The starting design is a 93-residue minibinder that rests two helices against the trafficking protein particle complex subunit 2-like protein of Chlorella desiccata.

Target sequence: MMITSIAVVSPSNAPLYISIFNVPDDESLRLQALMHSSLDVLEERVAHGCRQGPNAPPDFFLGLLSISNGFKVYGAISNTKRRFLVATTDGVVREEDVKMVLAKIHTLYCDAASNPFYDPGMPLDSPQFAKEVKKVATMVQQQQPPLPQIKTAA

Starting binder: SSSSSSSAASAAASLLIRISLKRLRKMMKEKNPSKFTTKFYFKMLIDALEKLGLEEAAKLANKNYRKALEALAKGKPIDFDADEIEEEFAKNQ

The binder's first helix follows a target helix. Ala12 and Leu16 sit near the target's Leu29, Ile19 meets its His36, and Lys22 and Arg23 form salt bridges with its Asp40. The second helix lays Phe40, Tyr41 and Met44 against the same histidine and reaches the target's loops around Pro15 and Pro123.

All structures and outcomes here are computed predictions, with no experiment behind them. Each variant is compared with the parent, the best design so far. Substitutions are always in the binder, and the partners they touch belong to the target.

The first variant is Ser10Arg + Phe40Tyr. Ser10 has no lasting contact, while Phe40 lies against the target's Pro15, Ile18 and His36. The ranking is essentially unchanged, and the parent stays. Tyr40 hydrogen-bonds to His36 but leaves Ile18, and the binder's Tyr41 loses Pro15, so gains and losses may cancel.

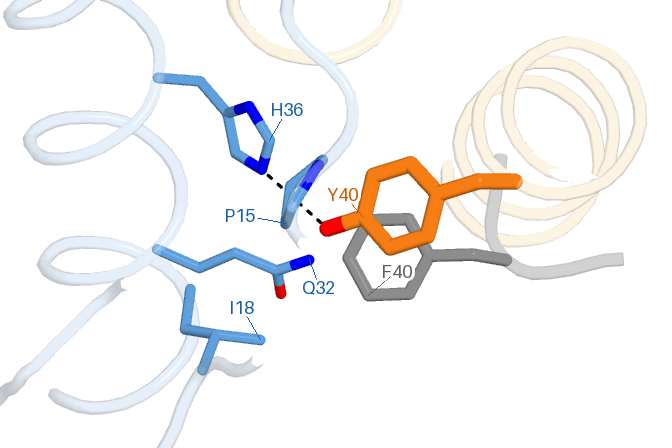
Phe40Tyr near Pro15, Ile18 and His36, with the old side chain gray, the new one orange and target residues blue. Dashes in these pictures mark polar contacts in a single prediction; only those that persist from model to model count as bonds in the text.

In Leu15Gln + Lys26Ile, the leucine grazes the target's Ala33 and Ser37, and the lysine has no steady partner. This ranks far lower. The new residues behave much like the old, although the binder's Arg23 loses its hydrogen bond to His36. The contacts hardly explain so large a drop.

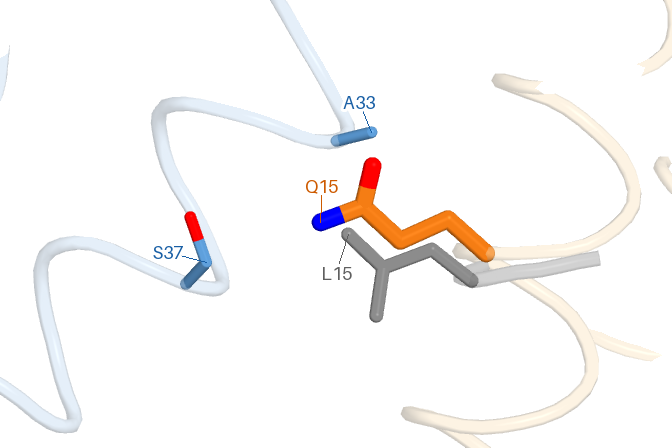
Leu15Gln beside the target's Ala33 and Ser37.

Phe36Thr + Tyr41Phe changes a ring resting on the target's Pro123 and another that touches Pro15 and His36 while hydrogen-bonding to Asn13's backbone. The variant ranks far lower, with no reliable pose. Losing either the ring at 36 or the hydroxyl at 41 could unsettle the second helix.

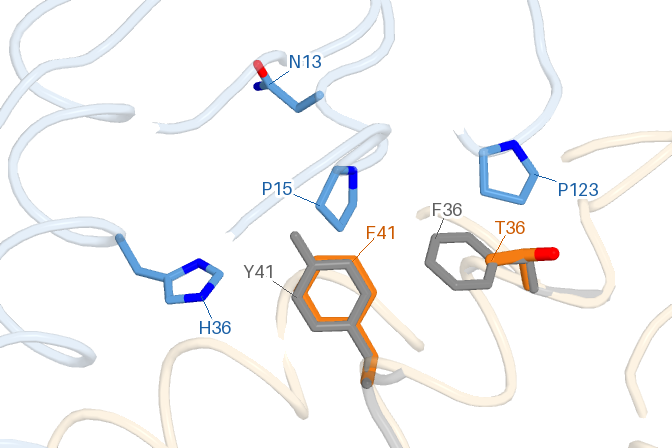
Tyr41Phe + Phe36Thr overlaid on the parent's pose, with the target's Asn13, Pro15, His36 and Pro123.

Ile19Leu + Lys22Ile replaces the isoleucine on the target's His36 and a lysine paired with Asp40. It ranks far lower, and its placement is uncertain. Isoleucine cannot form the salt bridge, though leucine's different branching may also matter.

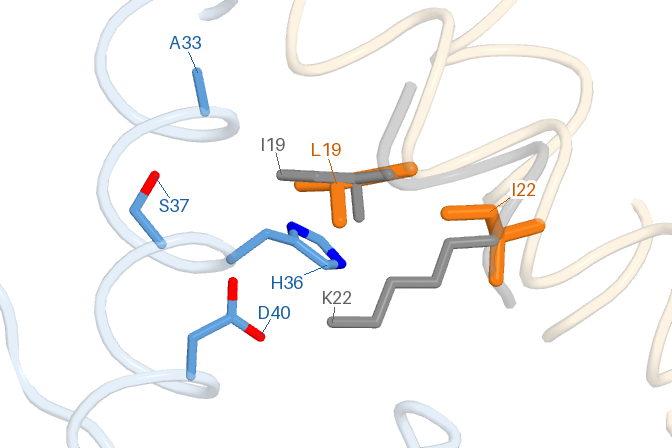
Ile19Leu + Lys22Ile near the target's His36 and Asp40.

Next is Leu16Tyr + Arg23Tyr + Phe36Pro. Leu16 nestles among the target's Leu29, Gln32 and Ala33, Arg23 bonds to His36 and Asp40, and Phe36 covers Pro123. The combination ranks far lower and yields no trustworthy pose. Crowding, lost charge and a helix-disturbing proline are all plausible causes.

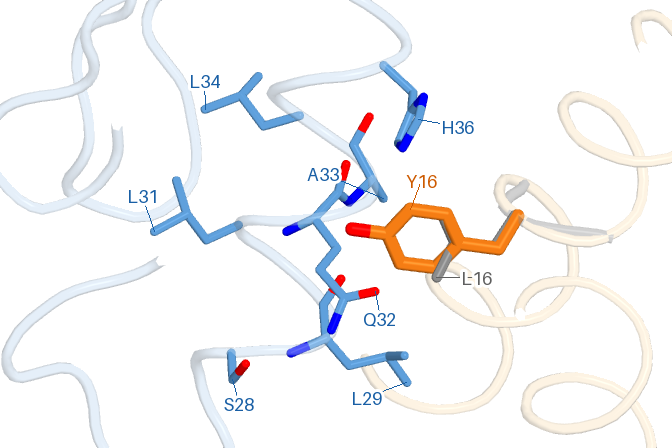
Leu16Tyr overlaid on the parent's pose, near the target's Leu29, Gln32 and Ala33.

In Ala8Ser + Met27Gln + Phe40Tyr, Ala8 brushes the target's Arg30, Met27 has no regular partner, and Phe40 lies on Pro15, Ile18 and His36. This variant ranks higher and becomes the parent. Ser8 hydrogen-bonds to Arg30 and Tyr40 to His36, while Gln27 stays unengaged. Tyr40 brought no net gain alongside Arg10, so serine's new bond is an attractive explanation, though it is not isolated.

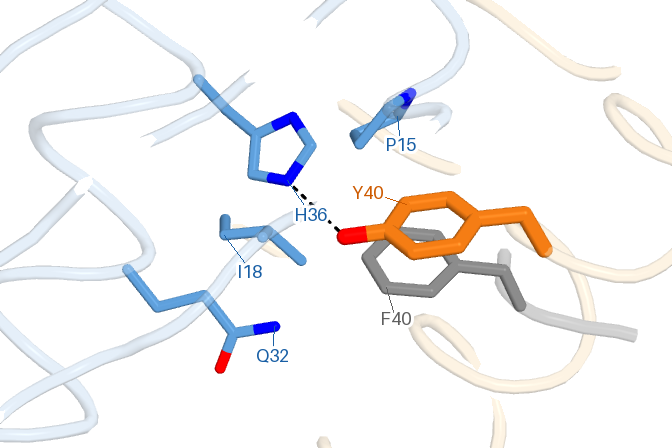
Phe40Tyr with the target's Pro15, Ile18, Gln32 and His36.

Ser8Trp + Ala9Arg + Ala13Gly alters that serine on the target's Arg30 and two alanines that skim Leu29. It ranks lower. Trp8 spreads across Asp26, Glu27 and Arg30 without the hydrogen bond, the other two still only skim, and the binder's Lys51 loses Leu29. A large ring may suit this charged patch poorly, and glycine tends to loosen helices.

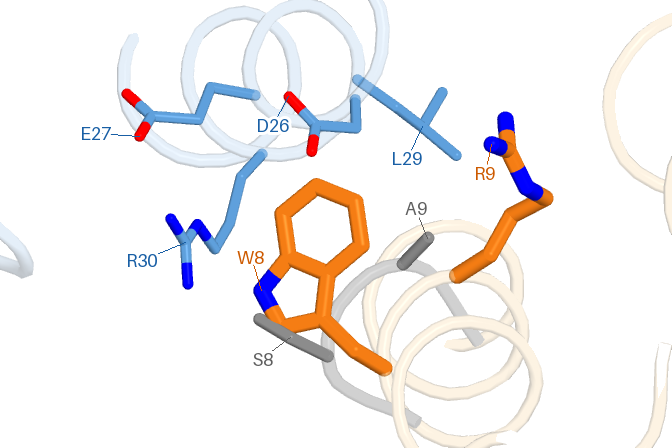
Ser8Trp + Ala9Arg near the target's Asp26, Glu27, Leu29 and Arg30.

For Ala9Val + Phe36Tyr, the alanine just reaches the target's Leu29, and the phenylalanine now contacts its Ala14, Pro15, Leu16 and Pro123. The pair ranks higher and is carried forward. Val9 remains peripheral. Tyr36 gives up the target's Leu16 but hydrogen-bonds to Pro15's backbone, which probably helps fix the ring against the loop.

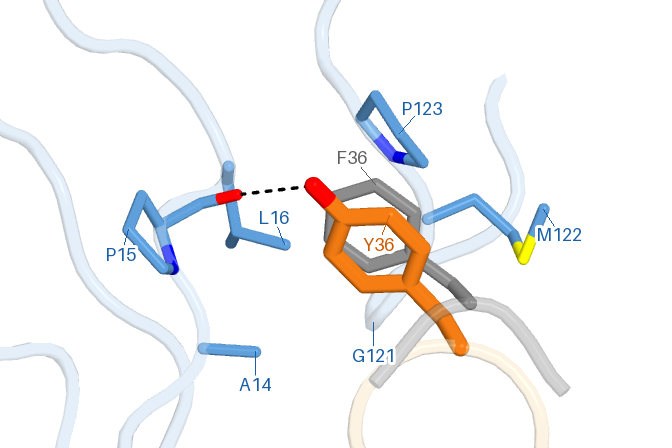
Phe36Tyr among the target's Ala14, Pro15, Leu16 and Pro123.

Arg23Lys + Tyr36Trp changes that tyrosine and the arginine linking the target's Asp40 and His36 backbone. The result ranks far lower. Trp36 keeps the backbone bond and Pro123 but packs less widely, Lys23 only brushes Asn13, and the binder's Tyr41 trades a bond to His36 for contact with Pro15. Lysine keeps the charge but may be unable to replace arginine's branched, hydrogen-bonding tip.

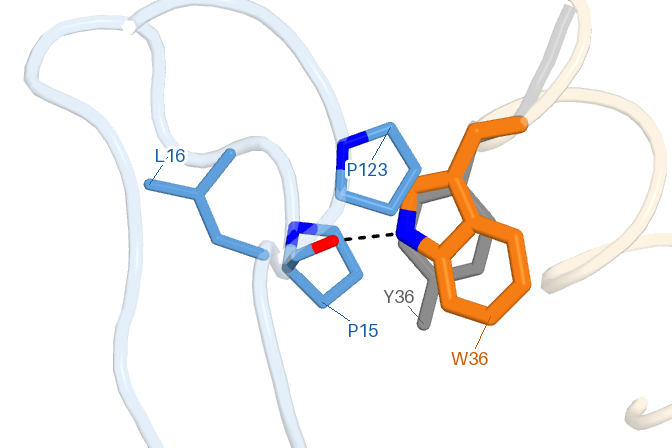
Tyr36Trp near the target's Pro15, Leu16 and Pro123, with the parent overlaid on the variant's pose.

Leu15Thr + Lys51Leu swaps residues lying against the target's Ala33 and Leu29, respectively. It ranks higher and takes over as parent. Thr15 keeps Ala33, Leu51 only grazes Leu29, and the binder's Leu16 and Tyr36 lose packing on Gln32 and Pro15. These contacts do not account for the gain.

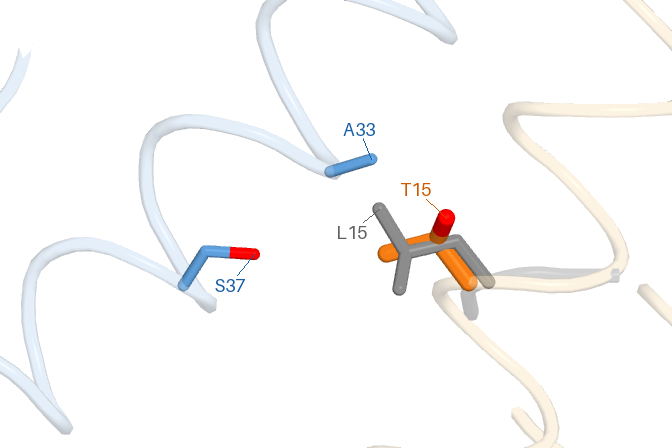
Leu15Thr beside the target's Ala33 and Ser37.

In Ala12Val + Leu51Ala, the alanine sits on the target's Leu29 and Arg30, and the leucine lightly touches Leu29. This ranks far lower. Val12 keeps both partners, but Ala51 loses touch, as do the binder's Thr15 with Ala33 and Arg23 with Leu39. Valine's extra bulk may wedge the helices apart.

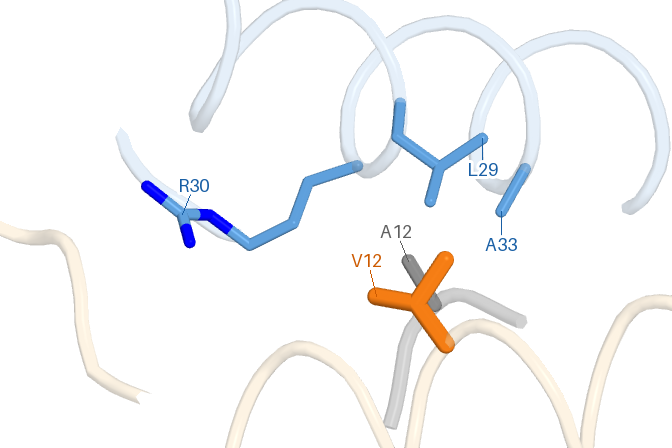
Ala12Val against the target's Leu29, Arg30 and Ala33.

Thr15Leu + Arg23Tyr + Gln27Ala follows. Thr15 rests on the target's Ala33 and Gln27 brushes Ser12, while Arg23 touches Asn13 and Leu39 and bonds to His36 and Asp40. The variant ranks far lower. Leu15 retains Ala33 and Ala27 has no partner. Tyr23 keeps Asn13 but offers Asp40 only a neutral hydrogen bond, and both it and the binder's Tyr41 lack the earlier bonds to His36. That thinner network is the likely cost.

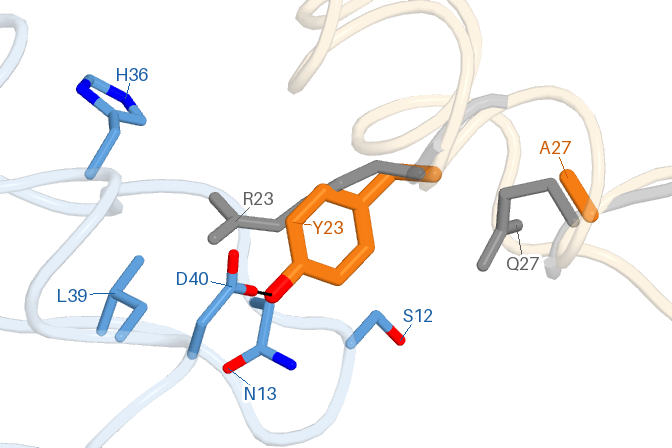
Arg23Tyr + Gln27Ala near the target's Ser12, Asn13, His36 and Asp40.

Leu16Ala + Arg23Gln + Met44Ser replaces the leucine on the target's Leu29 and Ala33, the arginine bridging His36 and Asp40, and the methionine on His36. It ranks far lower, without a dependable pose. Removing nonpolar bulk and a charge together probably leaves too little to hold.

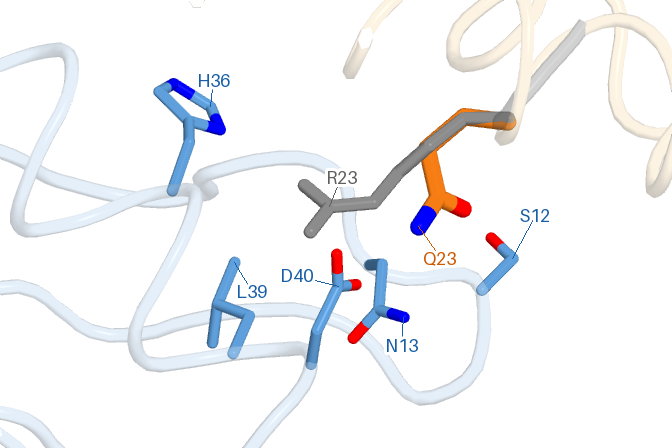
Arg23Gln overlaid on the parent's pose, with the target's Asn13, His36, Leu39 and Asp40.

With Ile19Thr + Leu51Tyr, the outgoing isoleucine spans the target's His36 and Ser37, and the leucine grazes Leu29. The ranking is lower. Tyr51 settles onto Leu29, but Thr19 loses Ser37 and the binder's Tyr41 no longer bonds to His36. Extra contact at the edge apparently cannot offset a looser centre.

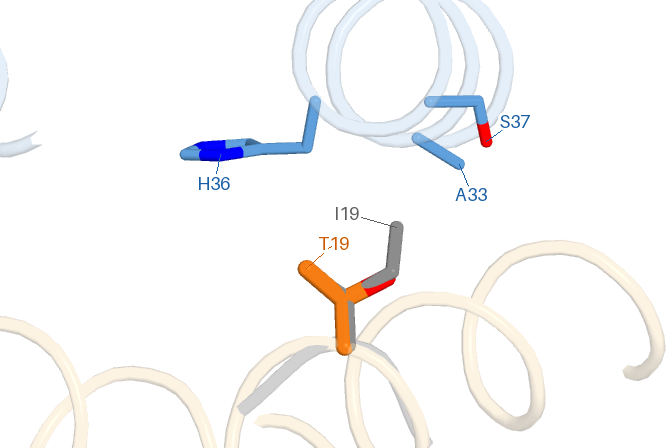
Ile19Thr near the target's Ala33, His36 and Ser37.

In Val9Lys + Ile19Asn + Arg23Trp, Val9 now touches the target's Asp26, Ile19 covers His36 and Ser37, and Arg23 ties His36 to Asp40. This set ranks far lower. Lys9 stays on Asp26, and Asn19 trades Ser37 for a hydrogen bond to Asp40. Trp23 merely leans on Asn13 and Glu43, and the binder's Tyr41 loses its His36 bond. A neutral bond to Asp40 seems a poor replacement for arginine's network.

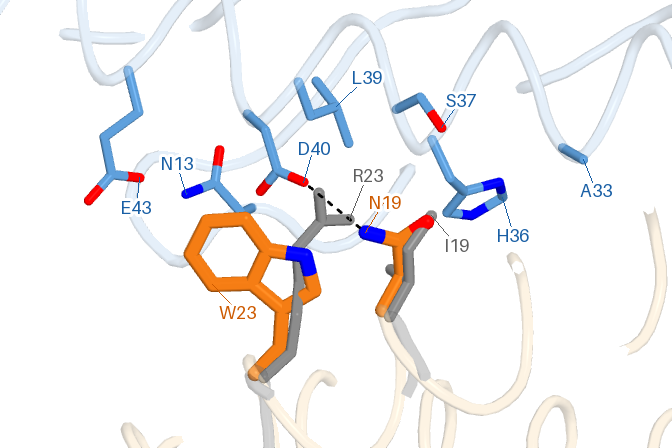
Arg23Trp + Ile19Asn near the target's Asn13, His36, Asp40 and Glu43.

Arg23Gly + Tyr36Phe removes the side chain bonded to the target's His36 and Asp40, and the hydroxyl from the ring bonded to Pro15's backbone. It ranks far lower. The binder shifts: Gly23 has no partner, Phe36 moves onto the target's Leu16, Tyr17 and Ile18, and the binder's Ser8, Ala12 and Thr15 lose contacts. Phe36 served in earlier parents, so suspicion falls mainly on the glycine.

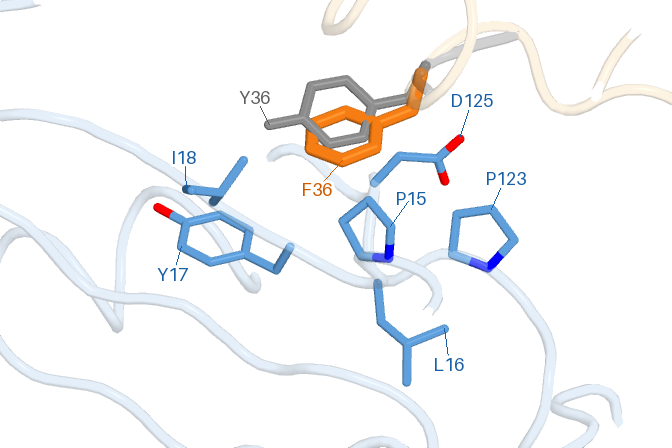
Tyr36Phe near the target's Pro15, Leu16, Tyr17 and Ile18, with the parent overlaid on the variant's pose.

Arg23Lys + Lys26Ser + Leu51Ile changes the arginine at the target's His36 and Asp40, a lysine now paired with Glu43, and the leucine near Leu29. Here the ranking is far lower. Ile51 contacts Leu29 and Lys23 holds Asp40, but arginine's other contacts and the Glu43 salt bridge vanish, along with the bond from the binder's Thr37 to Ser12. Charge alone appears insufficient at 23, though Ser26 may share the blame.

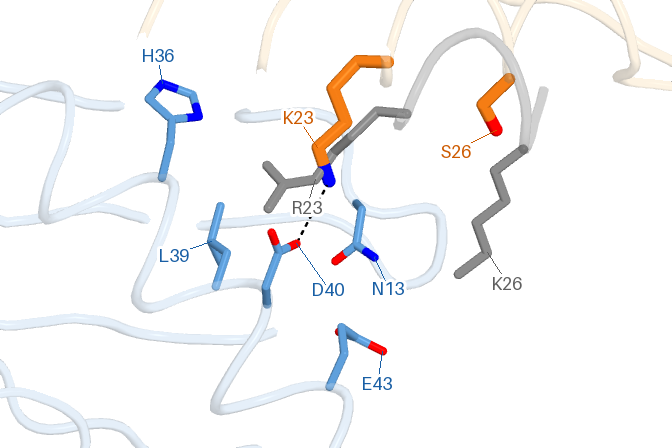
Arg23Lys + Lys26Ser near the target's His36, Asp40 and Glu43.

In Val9Ile + Ile19Tyr + Lys26Arg, the old residues meet the target's Asp26, His36 with Ser37, and Glu43, respectively. The variant ranks lower. Ile9 makes only slight contact, Arg26 keeps Glu43, and Tyr19 reaches Asp40 and bonds to His36's backbone. The binder's Arg23 gains Glu43 but loses His36 and Leu39, suggesting that the bulky ring displaces it.

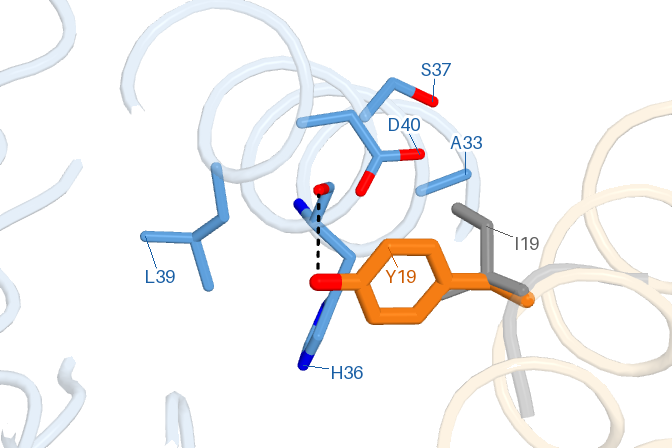
Ile19Tyr among the target's His36, Ser37, Leu39 and Asp40.

The best design carries Ala8Ser + Ala9Val + Leu15Thr + Met27Gln + Phe36Tyr + Phe40Tyr + Lys51Leu. It ranks far higher than the start, and its interface is predicted with confidence.

Final binder: SSSSSSSSVSAAASTLIRISLKRLRKQMKEKNPSKYTTKYYFKMLIDALELLGLEEAAKLANKNYRKALEALAKGKPIDFDADEIEEEFAKNQ

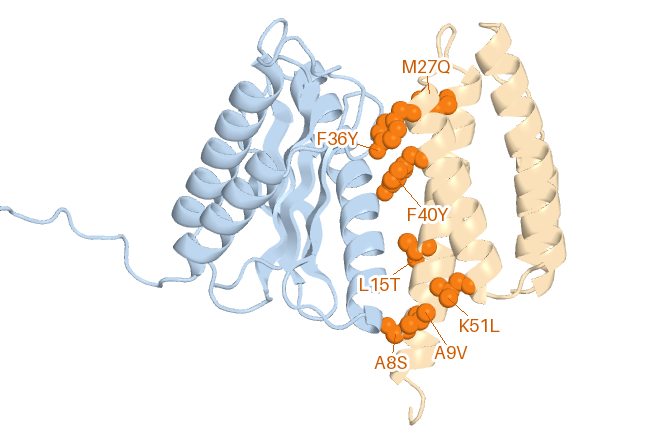
The final complex, with the target pale blue, the binder pale orange and the side chains that differ from the start as orange spheres.

The predictions favor a binder that surrounds the target's His36, using Ile19 and Met44 for nonpolar packing and Arg23, Tyr40 and Tyr41 for hydrogen bonds. The target's acidic Asp40 and Glu43 call for positive side chains, supplied by Lys22, Arg23 and Lys26. Toward its Leu29, Arg30 and Ala33, the favored binder has a small hydrogen-bonding Ser8, compact Ala12 and Thr15, and nonpolar Leu16. Against the target's loops, Tyr36 and Tyr41 combine ring packing with backbone bonds, while Thr37 bonds to Ser12.

The predictions argue against added bulk at binder positions 8 and 12, losing the ring at 36, and replacing Ile19 or, above all, Arg23, even with lysine. Because substitutions always came in groups, these preferences are inferences, firmest where the same pattern recurs.